# Reading side-chain swaps in a minibinder against a cupin protein

A tryptophan lies on one strand of this target's binding site, in a surface that mixes acidic side chains with nonpolar ones. The target is an (S)-ureidoglycine aminohydrolase cupin domain-containing protein from Actinomycetes, and the 72-residue minibinder meets it mainly through helix 3.

Target sequence: MTALPAAGTAVVDLVLAHEPLPADEVMSGAPTTAIAVLDDTGDREIGIWEMTPGTARDTEVDELFIVLSGRAIVVFEDPWLPDLEVGPGSVVRLAEGMRTTWTVTETLRKVYIA

Starting binder: SEPKREAMAKIIAVIKELLSVVQTEEDRAYVISKIIEFAKRFMGENPSLHKIAKYLVLLRKVLREIKAKNAQ

Co-folded model of the target and the binder:
Amino acid sequence: MTALPAAGTAVVDLVLAHEPLPADEVMSGAPTTAIAVLDDTGDREIGIWEMTPGTARDTEVDELFIVLSGRAIVVFEDPWLPDLEVGPGSVVRLAEGMRTTWTVTETLRKVYIA
Amino acid sequence: SEPKREAMAKIIAVIKELLSVVQTEEDRAYVISKIIEFAKRFMGENPSLHKIAKYLVLLRKVLREIKAKNAQ
């Protein structure tokens, strides 16, 4: 298990290990992603997720996220919802089973609670 | 890789806990079906850490559901 220290953790400048997204999920570009777990001692996992520019499909889980940096458009394919533009300060809730397409234009880093 | 091995160890631990906390054969069957369903969706031949993390989130949600049901 990983636990946040009582003094907290500065996450904006963390260097994360990226890997390419699977080709069958990628629609455009060569996006990569990284995850770092900050705390998984409670009911929910708290972590950092990052994606480099590109377009990829995803299936979501229940999640609250806050964007720290970057820019993306989230297209909700199923169920349909209006396109969502996200950037620093965006707070978003995703629901399990949403099928989405993420187009990242500036490397997006978010804190998530899932 | 080390992050993937850590995530897999967490998945194994959650599955073990799920199977230890179920109290009825109905709940056991439900839990087993979810383990399999979610594995088929996210844990293909060489899953990314992104997919592994989503599987873990879903399994933890099932664990919370069972624990809440047991507490009623």
């Amino acid at each position: 298990m990983t636990a946040l220290p009582a003094a907290g953790t500065a996450v904006v400048d963390l260097v994360l290990a990226h890997e390419p997204l699977p080709a069958d999920e990628v629609m455009s570009g060569a996006p990569t992603t990284a995850i770092a777990v900050l705390d998984d001692t409670g009911d929910r996992e708290i972590g950092i997720w990052e994606m480099t520019p590109g377009t990829a499909r995803d299936t979501e889980v229940d999640e609250l996220f806050i964007v720290l940096s970057g820019r993306a458009i989230v297209v909700f394919e199923d169920p349909w919802l209006p396109d969502l533009e996200v950037g620093p300060g965006s707070v978003v809730r995703l629901a399990e089973g949403m099928r989405t397409t993420w187009t990242v234009t500036e490397t997006l880093r978010k804190v998530y609670i899932a | 890789s080390e992050p993937k091995r850590e995530a897999m160890a967490k998945i194994i631990a959650v599955i073990k806990e799920l199977l230890s906390v179920v109290q009825t054969e109905e709940d056991r069957a439900y839990v087993i079906s979810k383990i399999i369903e979610f594995a088929k969706r996210f844990m293909g031949e060489n899953p990314s850490l992104h997919k592994i993390a989503k599987y873990l989130v879903l399994l933890r949600k099932v664990l919370r559901e069972i624990k809440a049901k047991n507490a009623q």

Each candidate is compared with the parent, the best design so far, and its swaps carry forward only where stated. Every structure and outcome reflects a computer prediction of the interface, not a laboratory measurement. Target residues are marked as such; all others are the binder's.

## K10R+S48F+K51E+R64Q

K10 and K51 form salt bridges with target D40 and E25, respectively. S48 grazes target E19 and P22, while R64 hydrogen-bonds to target D43's backbone. Suppose these swaps are introduced: what happens to binding?

Result: It likely weakens greatly, and no reliable pose emerges. Reversing the charge facing target E25 may contribute.

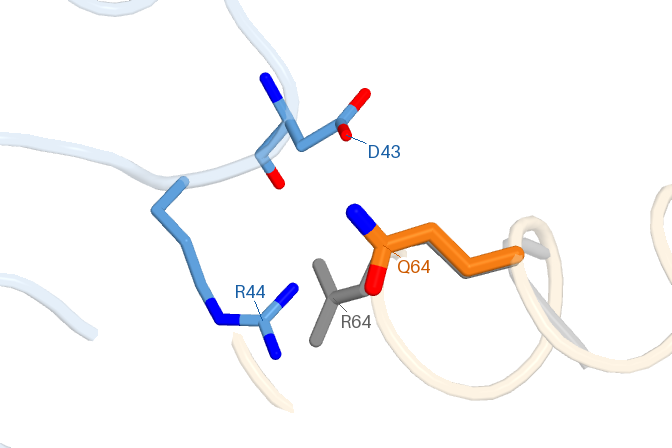
R64Q overlaid on the parent's pose near target D43 and R44, with the old side chain gray, the new orange and target residues blue. Throughout, dashed lines are the polar contacts of just the one model drawn; some don't hold up in repeat predictions, and the text doesn't count them.

## A53L

A53, on helix 3, only brushes target I35. Should you expect leucine to leave binding intact or change it?

Result: A predicted change for the better, making this the parent. L53 rests against target I35 and V37, probably covering nonpolar surface that alanine cannot reach.

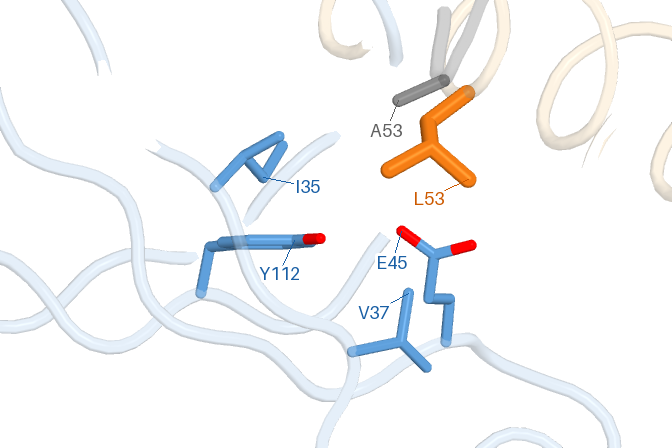
A53L with target I35, V37, E45 and Y112.

## R41I

R41, on helix 2, lies against target T59. Evaluate the swap: better binder, worse or equivalent?

Result: A worse binder, as modelled. I41 keeps no stable contact and H50 leaves target I35, so lost packing may be responsible.

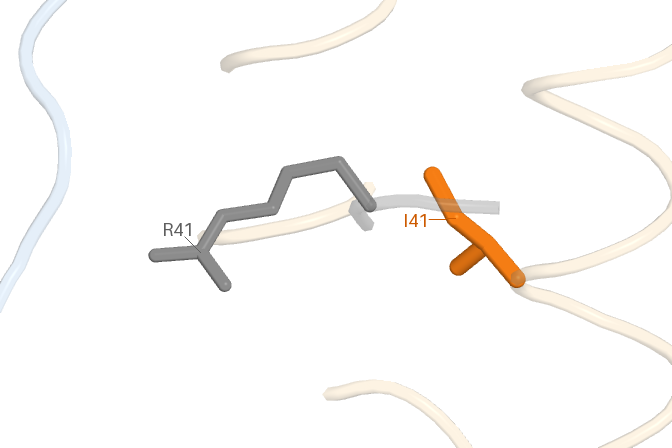
R41I, with the parent overlaid on the new pose and no target residue near enough to draw.

## K10Q+L49E+L53V+V57I

K10 pairs with target D40, L49 bonds through backbone to target E19, L53 covers target I35 and V37, and V57 touches target E45, V61 and A114. Would these swaps be a step backward?

Result: Yes, predicted binding worsens. Q10 loses the salt bridge, while V53 and I57 lose target V37 and V61, respectively. E49 may also repel target E19.

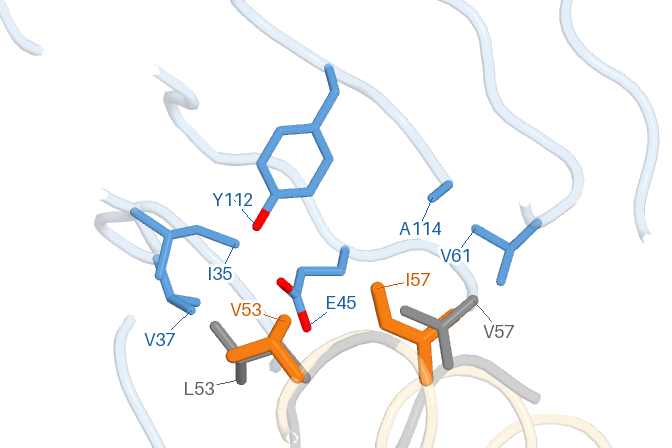
V57I+L53V with target I35, V37, V61 and A114.

## H50R

H50, on helix 3, touches target I35 and hydrogen-bonds to the tryptophan, target W49. Relative to the parent, is this candidate tighter or looser?

Result: Neither; predicted affinity is about the same, and the parent stays. R50 loses the hydrogen bond but still lies against these residues, suggesting that the bond is dispensable.

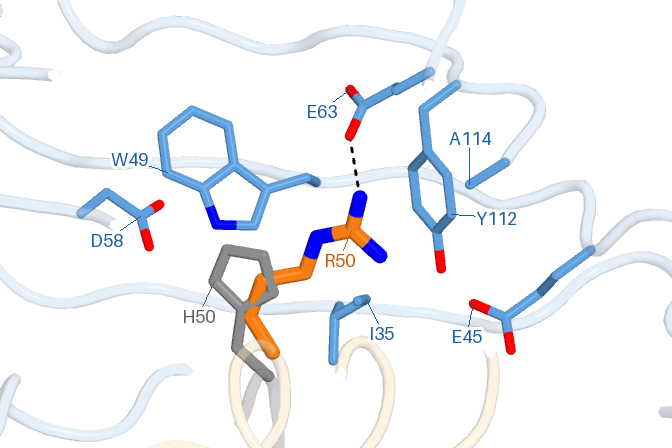
H50R with target I35, W49 and D58.

## K4N+R41S+H50V+V57Y

K4, on helix 1, pairs with target E19. R41, H50 and V57 touch target T59, W49 and V61, respectively. Suppose all four change: what happens to binding?

Result: It probably weakens sharply. No trustworthy pose emerges, so contacts cannot show which swap is responsible.

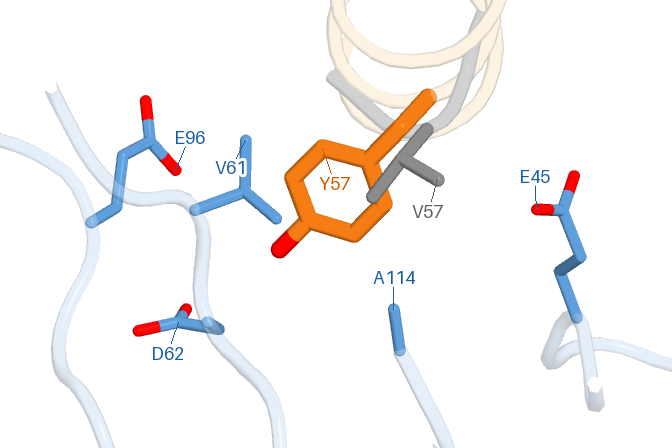
V57Y with target E45, V61, D62 and A114.

## V57T+L58K+R64P

V57 and L58 share target V61, and R64 bonds to target D43's backbone. Should you expect binding to hold steady or change?

Result: It is predicted to change, much for the worse. T57 keeps only target V61, K58 only target E96, and P64 has no lasting contact. Proline may also distort helix 3.

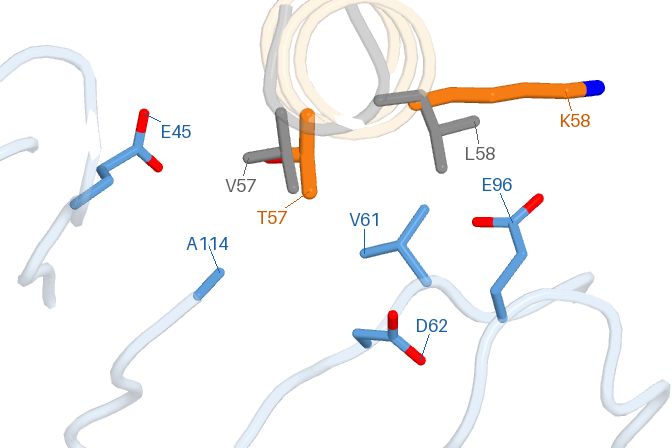
V57T+L58K with target E45, V61, E96 and A114.

## L49R+H50M+L56H+R60Y

L49 and H50 hydrogen-bond to target E19 and W49, respectively. L56 skims target E45, and R60 pairs with target D40 and E45. Is this candidate better, worse or equivalent?

Result: A far worse binder, by prediction. Those hydrogen bonds disappear, H56 disengages, and Y60 merely leans on target D43. Losing R60's charge pairing plausibly contributes.

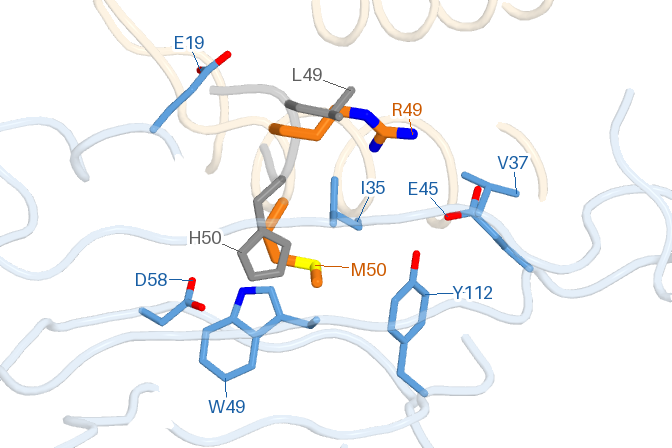
H50M+L49R with target E19, I35 and W49.

## K10R+R41L+L49F+R64Y

K10, R41, L49 and R64 meet target D40, T59, I35 and D43, respectively. Would replacing them set the binder back?

Result: Yes, modelled binding worsens greatly. R10 keeps its salt bridge, but L41 leaves target T59, F49 leaves target I35, and Y64 lacks arginine's hydrogen bond. R60 also loses its bridge to target D40, and these losses probably add up.

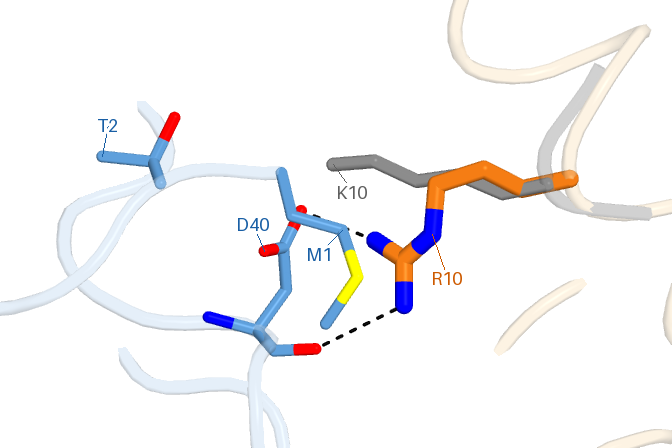
K10R with target M1, T2 and D40.

## K10N+K54W+K61H

These lysines all form salt bridges: K10 with target D40, K54 with target D58 and E60, and K61 with target D62 and E96. Is the candidate tighter or looser than its parent?

Result: Far looser, as computed. W54 lies against target I35, V61 and Y112, and H61 bonds to target A114's backbone, apparently poor compensation for the vanished salt bridges.

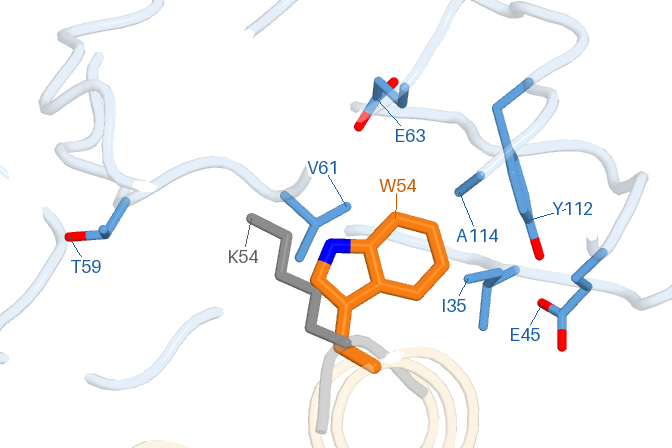
K54W with target I35, V61 and Y112.

## S20K+H50Q+V57R

S20, on helix 1, has no regular target partner. H50 meets target I35 and W49, while V57 touches target E45, V61 and A114. Suppose these swaps are made: how does binding respond?

Result: It likely improves, and this becomes the parent. R57 forms salt bridges with target E45 and E63 and hydrogen-bonds to target Y112, while retaining the nonpolar contacts. Q50 bonds to target W49 and D58; K20 stays unengaged. Arginine's reach and charge seem the likeliest cause, though no candidate isolates that swap.

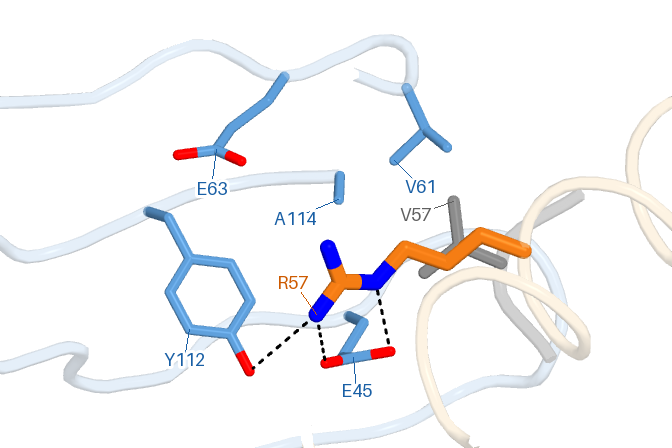
V57R with target E45, V61, E63, Y112 and A114.

## P3Q+A29K+Q50H

P3 on helix 1 and A29 on helix 2 lack stable target contacts, while Q50 touches target I35, W49 and D58. Should you expect binding to stay intact?

Result: No, the predicted change is for the worse. Q3 bonds to target I35's backbone, but H50 keeps only target W49, and R57 leaves target V61. Thinner packing may explain it.

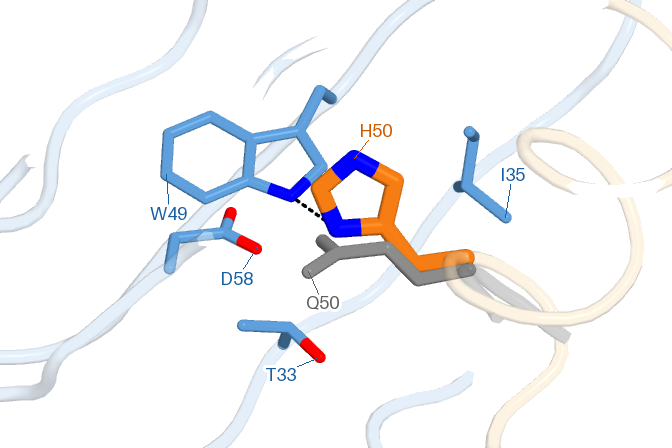
Q50H with target T33, I35, W49 and D58.

## K4N+Q50E+R57W+K61G

K4 pairs with target E19, R57 with target E45 and E63, and K61 with target D62 and E96. Q50 bonds to target D58. Evaluate these swaps: better, worse or equivalent?

Result: Far worse in predicted binding. W57 makes broad contact, but those salt bridges vanish and E50 sits near target D58. The shift toward negative charge probably suits this acidic surface poorly.

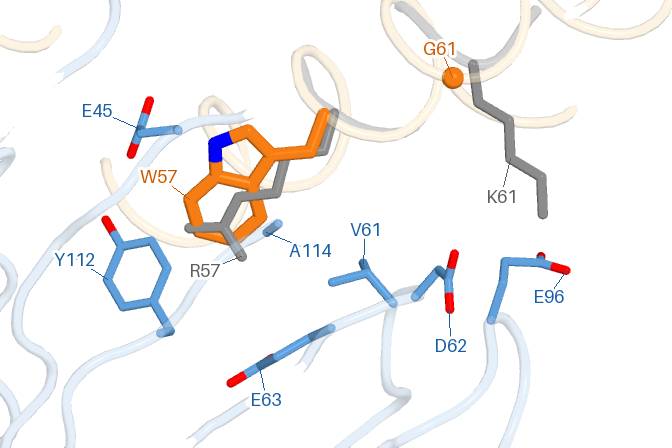
R57W+K61G with target E45, D62, E63 and E96.

## K4Y+L49I+Q50M+R57Y

K4 and L49 engage target E19, Q50 bonds to target W49 and D58, and R57 bridges target E45 and E63. Would this be a step backward?

Result: Yes, a large one for computed binding. Those polar links all disappear. I49 and M50 rest on target I35, and Y57 bonds to target D62, but that seems insufficient.

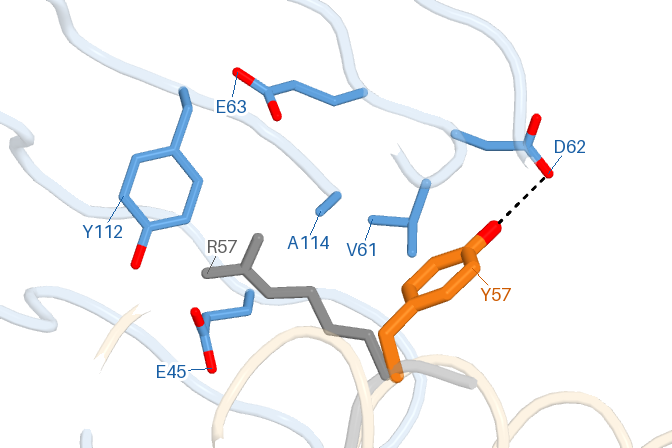
R57Y with target E45, V61, D62 and E63.

## L49A+R60V+R64Y

L49 bonds through backbone to target E19, R60 holds target D40 and G42, and R64 grazes target G42 and D43. Against the parent, is binding tighter or looser?

Result: Much looser, the prediction says. A49 keeps the backbone bond, and V60 and Y64 touch target D43. Neither can pair with an acid as R60 does, a likely cost.

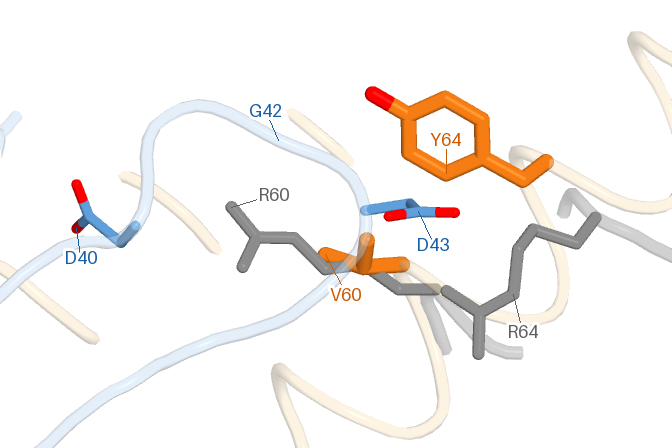
R60V+R64Y with target D40, G42 and D43.

## R41I+F42H+S48T+Q50H

R41 and F42 only skim target T59, loop residue S48 brushes target E19, and Q50 meets target I35, W49 and D58. Suppose these swaps go in: what happens to binding?

Result: It likely improves, giving a new parent. I41 and H42 settle against target T59, T48 against target E19, and H50 against target I35 and W49. R64 gains a salt bridge to target D43. R41I and Q50H each appear in poorer candidates above, so their value may depend on their neighbours.

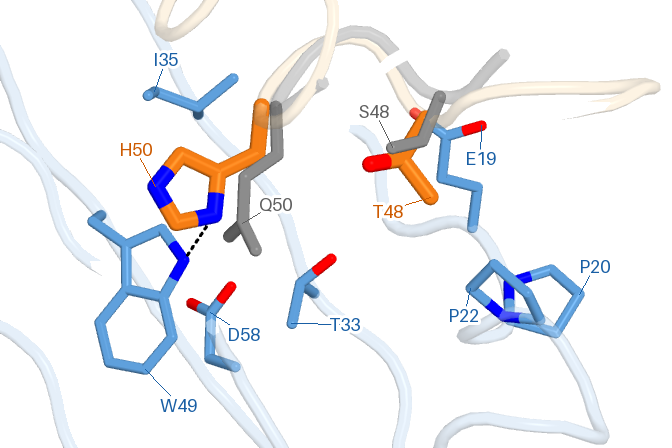
Q50H+S48T with target E19, P22, I35 and W49.

## F38L+I41N+H50M+R57H

F38, on helix 2, grazes target E96. I41 touches target T59, H50 bonds to target W49, and R57 bridges target E45 and E63. Should you expect binding to hold or change?

Result: Expect a change much for the worse, with no dependable pose. Histidine at 57, shorter than arginine and mostly neutral, may fail to pair with the acids.

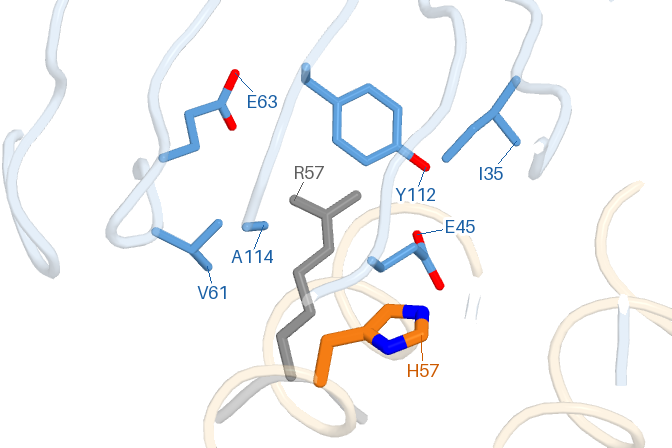
R57H with target E45, V61, E63 and Y112.

## What this target wants from a binder

The best design carries S20K+R41I+F42H+S48T+A53L+V57R. Its interface is confidently modelled, and its predicted binding is far better than the start's.

Final binder: SEPKREAMAKIIAVIKELLKVVQTEEDRAYVISKIIEFAKIHMGENPTLHKILKYLRLLRKVLREIKAKNAQ

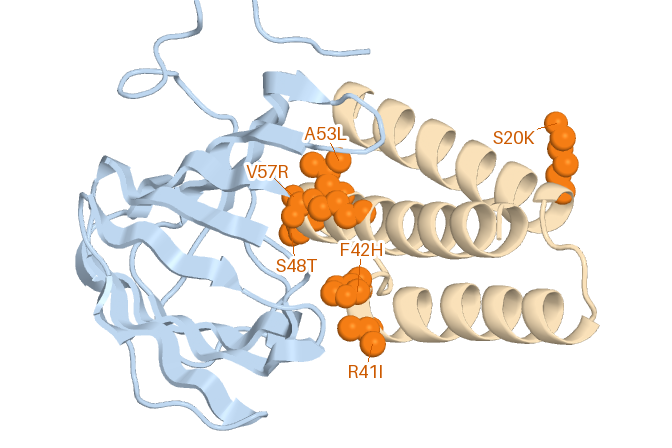
The final complex, with the target pale blue, the binder pale orange and side chains differing from the start as orange spheres.

The predictions favor a positively charged helix 3. K51 and K54 face target E25 and D58, R57 reaches target E45 and E63, R60 and R64 meet target D40 and D43, and K61 pairs with target D62 and E96. From helix 1, K4 and K10 add salt bridges to target E19 and D40.

They also favor close packing among those charges: leucine at 53 over target I35 and V37, leucine at 58 beside target V61, and histidine, glutamine or arginine at 50 against target W49. I41, H42 and T48 are supported only in combination.

Candidates fare worse in the predictions when they place acids at 49, 50 or 51, put proline in helix 3, or replace the basic residues at 54, 57, 60 or 61 with neutral ones. These warnings come from combined swaps, so the cost of each alone remains uncertain.